# A helical minibinder against a bacterial helix-turn-helix protein

A phenylalanine is the only aromatic residue in the binding site of the target, a bacterial DNA-binding helix-turn-helix protein. It lies on a largely helical surface where aliphatic side chains mingle with charged ones, and a 93-residue minibinder meets this surface with its first and third helices. All structures and binding outcomes described here are computed predictions, and none has been measured.

Target sequence: MSSFGDKVKKLRKEKGWSQDEFASKIGVHGRHIGKYENGSTMPNSETVIKMAKVFEVSTDYLLLGEGNANPTSKIRDQALLKEFEIVDQMNDKDREVIKSLIDAFIKKGRMEQVLGK

Starting binder sequence: SRLIRKQREAAMAGINFINKVLDIIEPGNATPEQIRELIRIAKATLQILRDQIAEVEASGQLDDDTIEILYMALKALATAHEEMIADLKDLLQ

This is the structural model for those sequences.
């Protein structure tokens, strides 16, 4: 299992970023990157989430050495993801119909709970 | 396209009516006459949805992604209207 600091350094170098460039992308001072990479300081959860976002990996991958490096790993249903991609590419009028449908069905589901359904 | 426009219009009629039913029923004080009127409108809206579903099925255009997605929305709306009609009738019991 790779250490957290080693993994952060590897990912940064794979992106071709200096420590200062990486720090700018995640909103910290550059001197913190050196400490994270050598293991002397562990970043807080907010910073780990920002690291995962800019590296396009999961937080599990950063913290545990296993987990999904896929940037869309938070959405597990691949058929649903494909359908959302199609809807996102629709023109504005058609996309708004689908969004309005989803909103109406969510409201209907809440009403069914009230009615004991 | 003209088919897509018609699908959009029928879907919005169904969506708007679902929201209207929910707004009237949510306070818990709808009168029996209001409920009977909602049932009459729901049946008319369901027929609009069914007519558009049939038109799309007859069109031979379900291989188009947009037409297929809107078609599935129409079918889901028709089912939802059938369910709402049954629920509204139960409220009259």
């Amino acid at each position: 299992m790779s250490s957290f600091g080693d993994k952060v350094k590897k990912l940064r170098k794979e992106k071709g970023w200096s420590q200062d460039e990486f720090a700018s992308k995640i909103g910290v001072h550059g001197r913190h990157i050196g400490k994270y990479e050598n293991g002397s300081t562990m970043p807080n959860s907010e910073t780990v989430i920002k690291m995962a976002k800019v590296f396009e990996v999961s937080t599990d991958y950063l913290l545990l050495g296993e987990g999904n490096a896929n940037p869309t790993s938070k959405i597990r249903d691949q058929a649903l993801l494909k359908e959302f991609e199609i809807v996102d590419q629709m023109n504005d009028k058609d996309r708004e119909v689908i969004k309005s449908l989803i909103d109406a069905f969510i409201k209907k589901g809440r009403m069914e709970q009230v009615l004991g359904k | 396209s003209r088919l897509i426009r018609k699908q959009r219009e029928a879907a919005m009629a169904g969506i708007n009516f679902i929201n209207k039913v929910l707004d009237i029923i949510e306070p818990g004080n709808a009168t029996p006459e209001q409920i009977r009127e909602l049932i009459r409108i729901a049946k008319a809206t369901l027929q609009i949805l069914r007519d558009q579903i049939a038109e799309v099925e007859a069109s031979g255009q379900l291989d188009d992604d947009t037409i297929e997605i809107l078609y599935m929305a129409l079918k889901a709306l028709a089912t939802a209207h059938e369910e709402m009609i049954a629920d509204l009738k139960d409220l009259l019991q």

Each mutant is compared with the baseline, meaning the best design up to that point. Substitutions always refer to the binder.

## The helical faces around target F105

Mutant I18E/N19W/E26F/T66M is predicted to lower affinity. In the starting design, binder I18 rests on target F105, E26 on target M111 and T66 on target M90, while N19 only grazes target A104 and K107. The mutant cannot be placed reliably on the target. A carboxylate beside the F105 ring is a plausible cost, but the four substitutions cannot be judged separately.

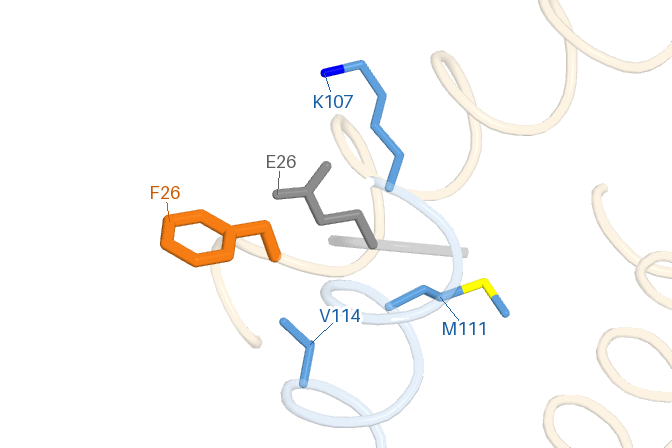
E26F is shown with the old side chain in gray, the new one in orange and target K107, M111 and V114 in blue. Dashes in these pictures mark polar contacts in a single prediction; only those that persist from model to model count as bonds in the text.

With I18L/L77R/A80Y/D90N installed, the design is modelled as an inferior binder. Binder I18, L77 and A80 originally converge on target F105, with L77 also meeting target L101, and binder D90 brushes target K117. No dependable pose emerges for the mutant. A charge at 77 or a large ring at 80 may disrupt this nonpolar cluster.

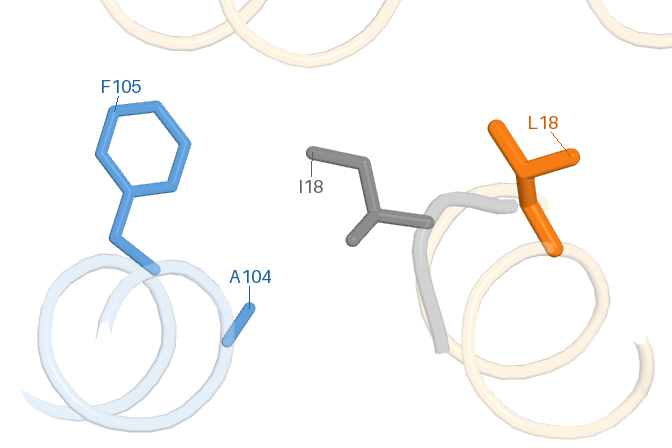
I18L, laid onto the earlier design's pose, is shown with target A104 and F105.

In the M12L/E26D mutant, predicted recognition of the target is about equal to that of the baseline. On helix 1, leucine takes over methionine's contact with target V97, and aspartate takes over glutamate's with target M111. Each preserves the character of its side chain, which probably explains the tolerance. Neither is carried forward.

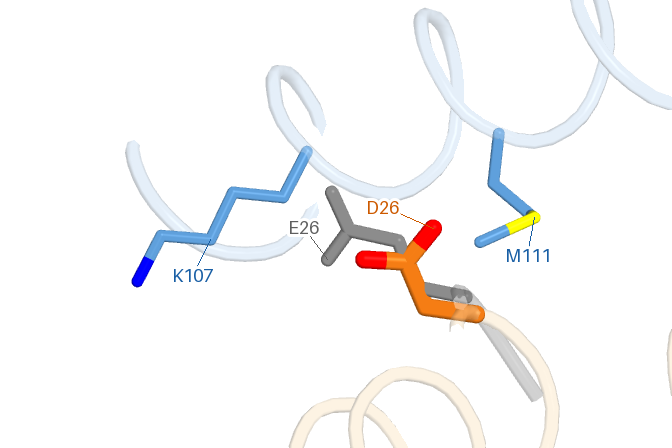
E26D is shown with target K107 and M111.

## The charged ends of the site

The predicted verdict on R8D/D87E is a setback. In the baseline, binder R8 forms a salt bridge with target D94 and lies against target V97 and K93, despite the lysine's like charge. At the other end, binder D87 pairs with target K117, close to the acidic target E112. The mutant's placement is uncertain, but aspartate at 8 would plausibly turn attraction to D94 into repulsion.

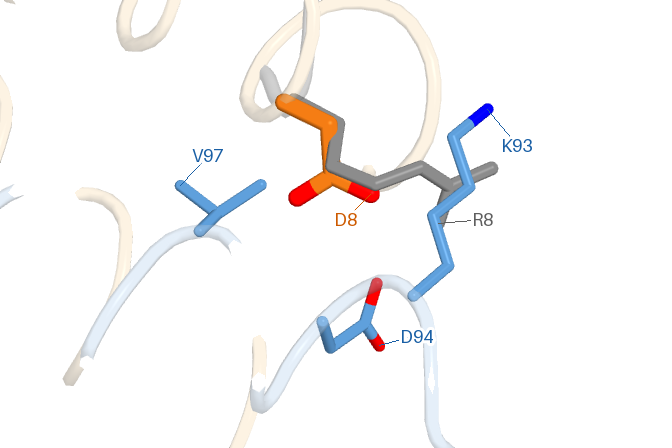
R8D is shown with target K93, D94 and V97.

R8Q/D87W is expected to weaken binding. Neutral side chains cannot reproduce the salt bridges to target D94 and K117, and again no reliable complex is obtained. This suggests that at least one of the original residues is useful, without showing which.

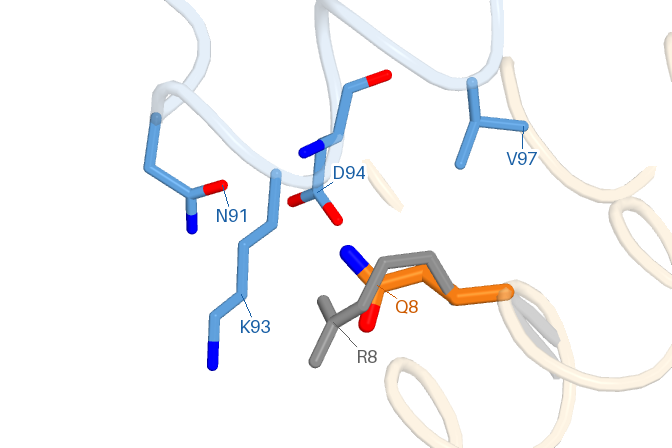
R8Q, laid onto the earlier design's pose, is shown with target N91, K93, D94 and V97.

## The centre at target L101 and F105

Mutant I15H/A76L is classed by prediction as affinity-lowering. Binder I15 ordinarily covers target S100 and L101, and binder A76 sits against target F105. Histidine is more polar than isoleucine and leucine needs more room than alanine, so either could be responsible. There is no trustworthy pose to distinguish them.

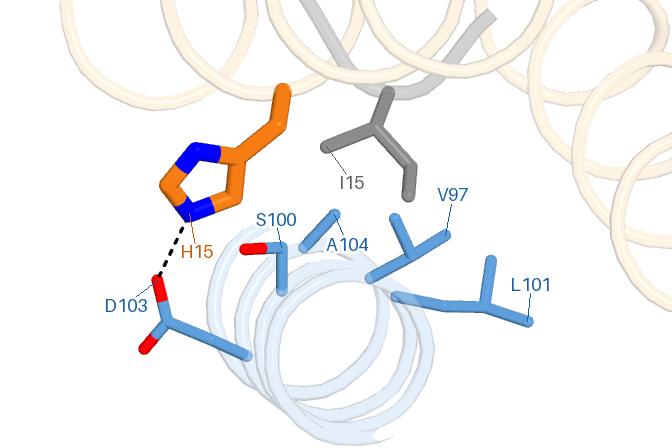
I15H is shown with target V97, S100, L101, D103 and A104.

Carrying A76G/E83R, the design is predicted to be a poorer binder. Glycine removes the methyl group that touches target F105 and generally destabilises helices. Arginine replaces binder E83, which lies near the like-charged target E112 but forms a salt bridge with target K108. The mutant's binding mode is unresolved, and either the lost packing or the reversed charge may matter.

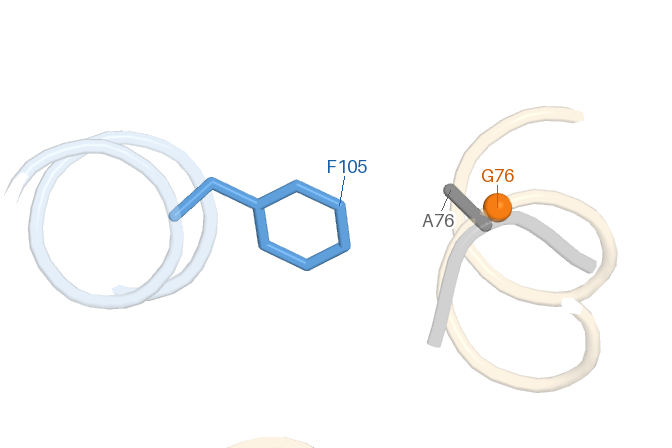
A76G is shown with target F105.

In the E26P/L77F mutant, modelled recognition is poorer than in the baseline. Proline may distort helix 1 where E26 meets target M111, and a rigid ring may not fit where binder L77 meets target L101 and F105. Without a secure pose, both remain inferences. The starting design is still the baseline.

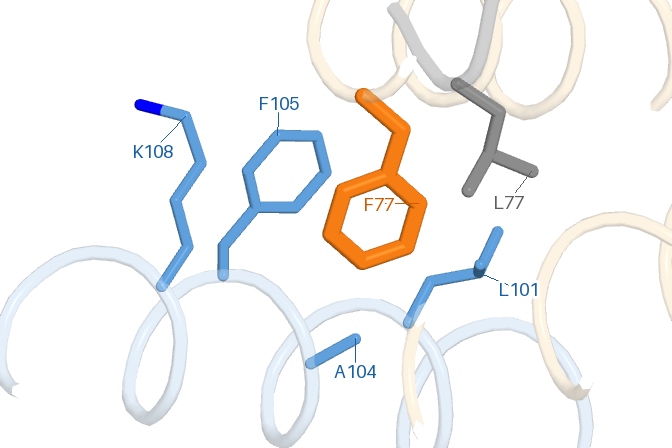
L77F is shown with target L101, A104, F105 and K108.

## Helix 3 and the surface from target E83 to I98

For D23M/L70F, the computed result is an improvement. Binder L70 only skims target D94, V97 and I98, whereas phenylalanine settles against them. Position 23 makes no lasting target contact before or after. The larger ring probably fills spare room at the interface, although a contribution from D23M cannot be excluded. Both substitutions enter the baseline.

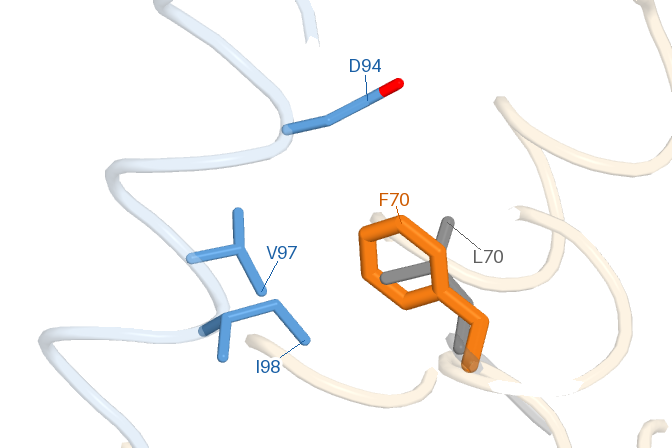
L70F is shown with target D94, V97 and I98.

F70K is expected to reduce binding. The ring that lies on target D94, V97 and I98 is removed, and the binder no longer docks convincingly. Lysine could in principle pair with D94, so the result suggests that nonpolar packing is worth more here than a complementary charge.

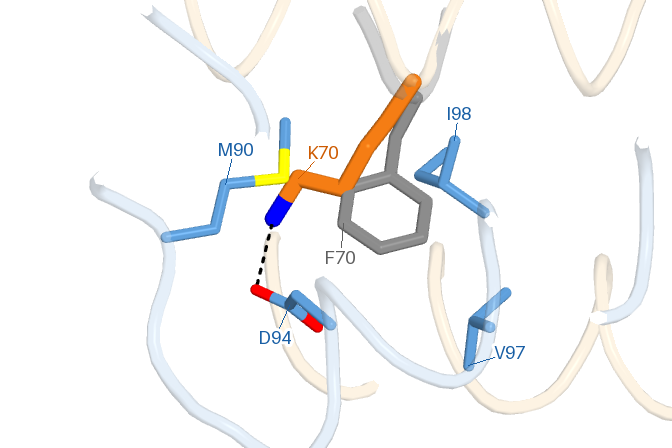
F70K is shown with target M90, D94, V97 and I98.

Mutant E68R is predicted to enhance affinity. Binder E68 has no persistent partner on the target, but arginine forms a salt bridge with target E83. Because this substitution stands alone, the gain belongs to it, most likely through that new pairing. R68 is carried forward.

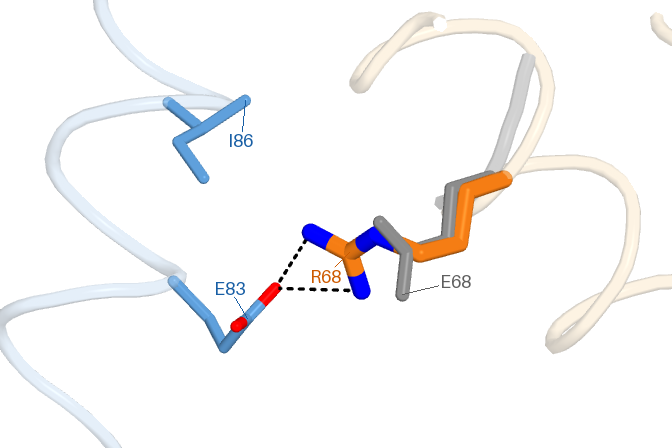
E68R is shown with target E83 and I86.

## The nonpolar stripe from target V97 to V114

With E26M installed, the design is modelled as an equivalent binder. In the current baseline, binder E26 no longer holds a steady target contact, whereas methionine reaches target M111. That added contact appears insufficient by itself, and the baseline is unchanged.

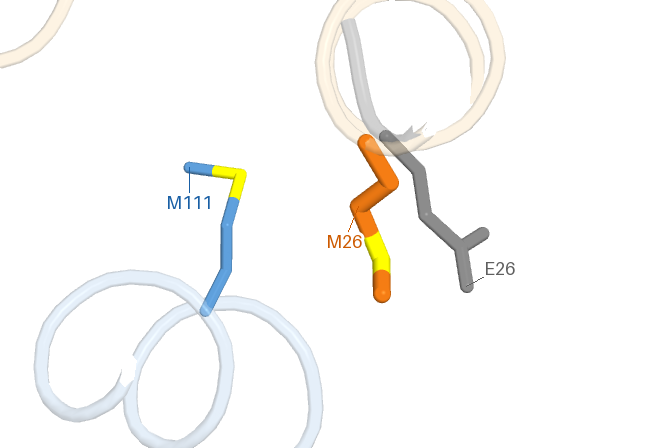
E26M is shown with target M111.

In the F70D/L77I mutant, predicted recognition is far poorer than in the baseline. Aspartate gives up the ring's packing against target V97 and I98 and would bring a negative charge beside target D94. Isoleucine changes the branching of the side chain facing target L101 and F105. No credible pose remains, and both substitutions may contribute.

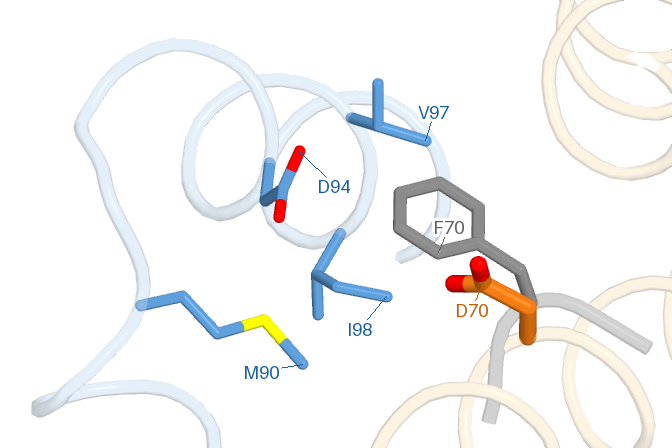
F70D is shown with target M90, D94, V97 and I98.

Taken together, A11I/L22D/E26M/L88F is computed to be a neutral change. Binder I11 engages target V97, which alanine scarcely reaches, and M26 meets target M111 and V114. Binder I15 and I18 gain contact with target A104, and binder N19 forms a hydrogen bond to target K107. However, D22 keeps only K107 of leucine's target partners K107, K108 and M111, and binder M84 loses target K108. Position 88 has no stable contact in either form. Gains and losses may cancel, and the mutant is not retained.

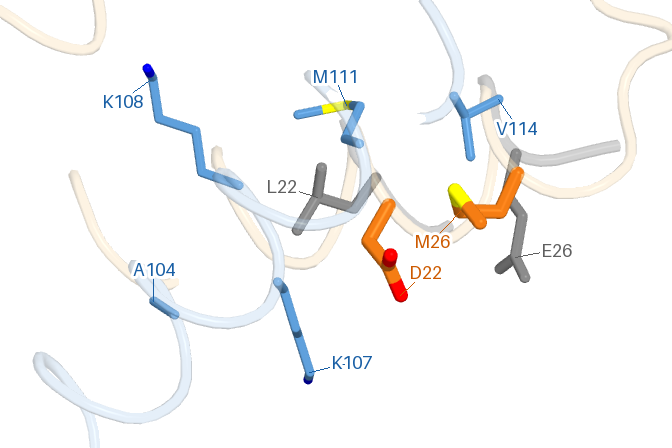
L22D and E26M are shown with target A104, K107, K108, M111 and V114.

I15Y is expected to weaken binding greatly. Tyrosine keeps isoleucine's contacts with target S100 and L101 and adds target A104, while binder I18 loses touch with target F105. The bulky ring may shift helix 1, but the contacts alone do not explain so large a penalty.

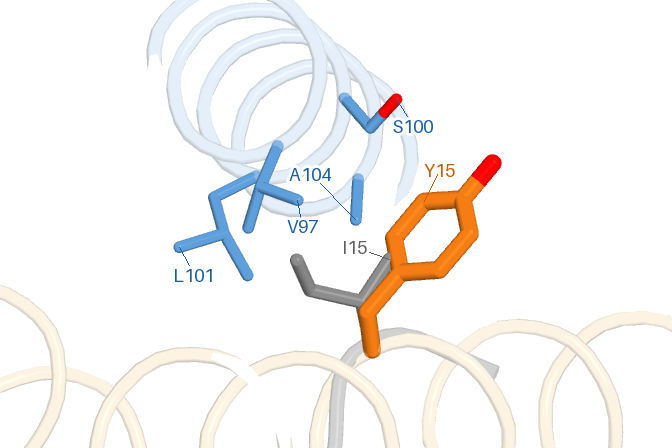
I15Y is shown with target V97, S100, L101 and A104.

Mutant I25V/A80R is predicted to lower affinity sharply. Binder I25 has no consistent target contact in this baseline, whereas binder A80 is tucked against target F105 and K108. The mutant cannot be positioned with confidence. Arginine could crowd the ring and repel the lysine, although its effect is not separated from that of I25V.

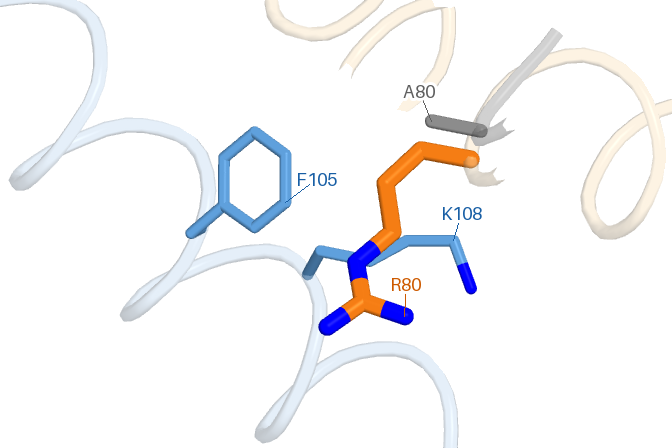
A80R is shown with target F105 and K108.

With A11I/V21T/L22Y/E26M installed, the design is modelled as a superior binder. Binder I11 closes on target V97, and previously unengaged positions join the interface, T21 at target M111 and M26 at target M111 and V114. Binder Y22 keeps leucine's contacts with target K107 and M111 and exchanges K108 for R110. Elsewhere, binder I15 and I18 gain target A104, N19 hydrogen-bonds to target K107, and I69 loses target V87.

A11I and E26M also occur in the neutral mutant containing L22D, which points to positions 21 and 22 as the likely difference without isolating either. A tyrosine ring is well suited to lying along lysine, arginine and methionine side chains. All four substitutions join the baseline.

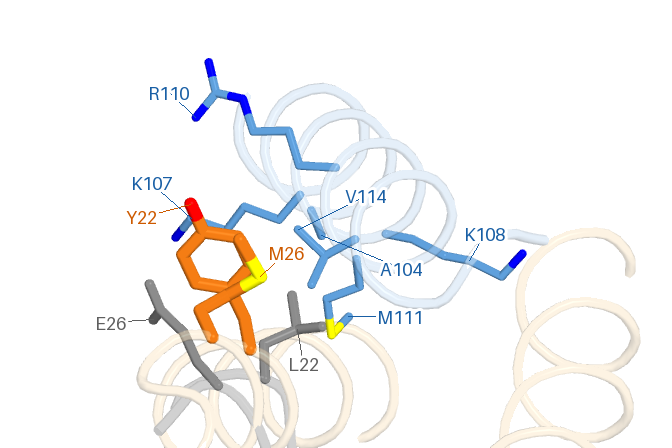
L22Y and E26M are shown with target A104, K107, K108, R110, M111 and V114.

In the A80Q mutant, predicted recognition falls below that of the baseline. Glutamine touches target F105 and K108 just as alanine does, but farther along helix 3, binder D90 loses a salt bridge with target K117. The longer side chain may nudge the helix outward, a reading consistent with the mutants carrying tyrosine or arginine here.

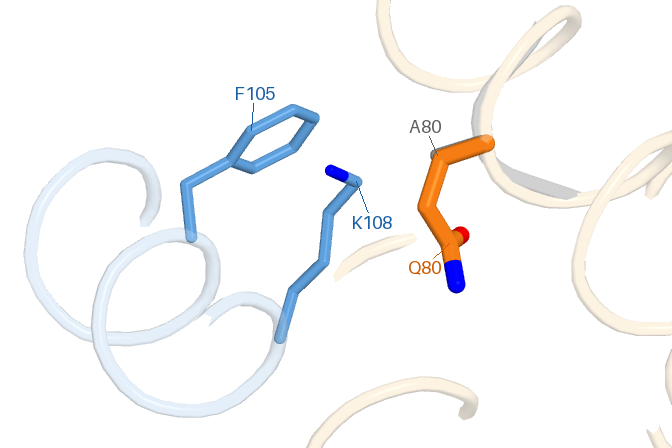
A80Q is shown with target F105 and K108.

The predicted verdict on I18T/T66L is a large setback. Binder position 18 still touches target A104, and position 66 still touches target M90. The losses appear elsewhere, as binder I25 leaves target L115 and binder F70 leaves target M90 and V97. Changes so far apart suggest that the whole binder sits differently, though neither substitution can be singled out.

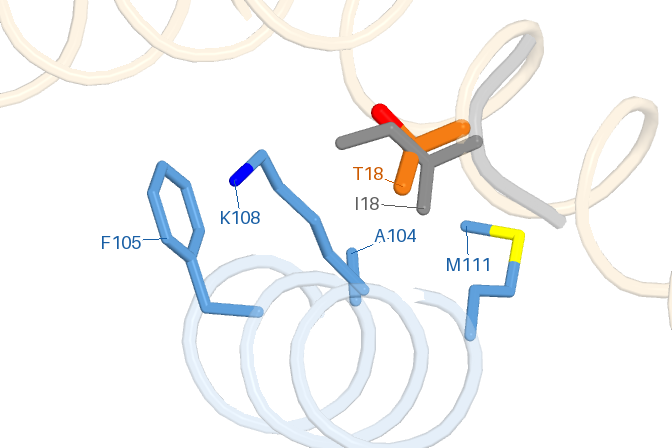
I18T is shown with target A104, F105, K108 and M111.

## The interface as a whole

The best design carries A11I/V21T/L22Y/D23M/E26M/E68R/L70F. It is predicted to bind far better than the starting design, and its interface is modelled with confidence.

Final binder sequence: SRLIRKQREAIMAGINFINKTYMIIMPGNATPEQIRELIRIAKATLQILRDQIAEVEASGQLDDDTIRIFYMALKALATAHEEMIADLKDLLQ

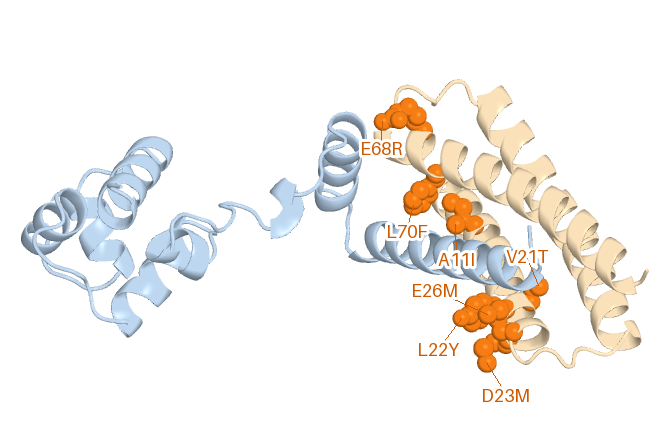
The final complex is shown with the target in pale blue, the binder in pale orange and the side chains that differ from the start as orange spheres.

At the centre of the site, the predictions favor compact nonpolar side chains. Binder I15 and I18 cover target S100, L101 and A104, while binder A76, L77 and A80 surround target F105. Single substitutions argue most directly for isoleucine over tyrosine at 15 and alanine over glutamine at 80. The evidence at 18, 76 and 77 comes only from combined mutants.

Larger side chains are favored on the flanks, with phenylalanine at 70 against target M90, D94, V97 and I98. Tyrosine at 22, against target K107, R110 and M111, is favored in company with binder I11, T21 and M26. At the edges, the preferred design pairs opposite charges: binder R68 with target E83, binder R8 with target D94, binder E83 with target K108, and binder D87 and D90 with target K117. The predictions disfavor charge at 70, added bulk or polarity around the central phenylalanine, and combinations that remove these salt bridges.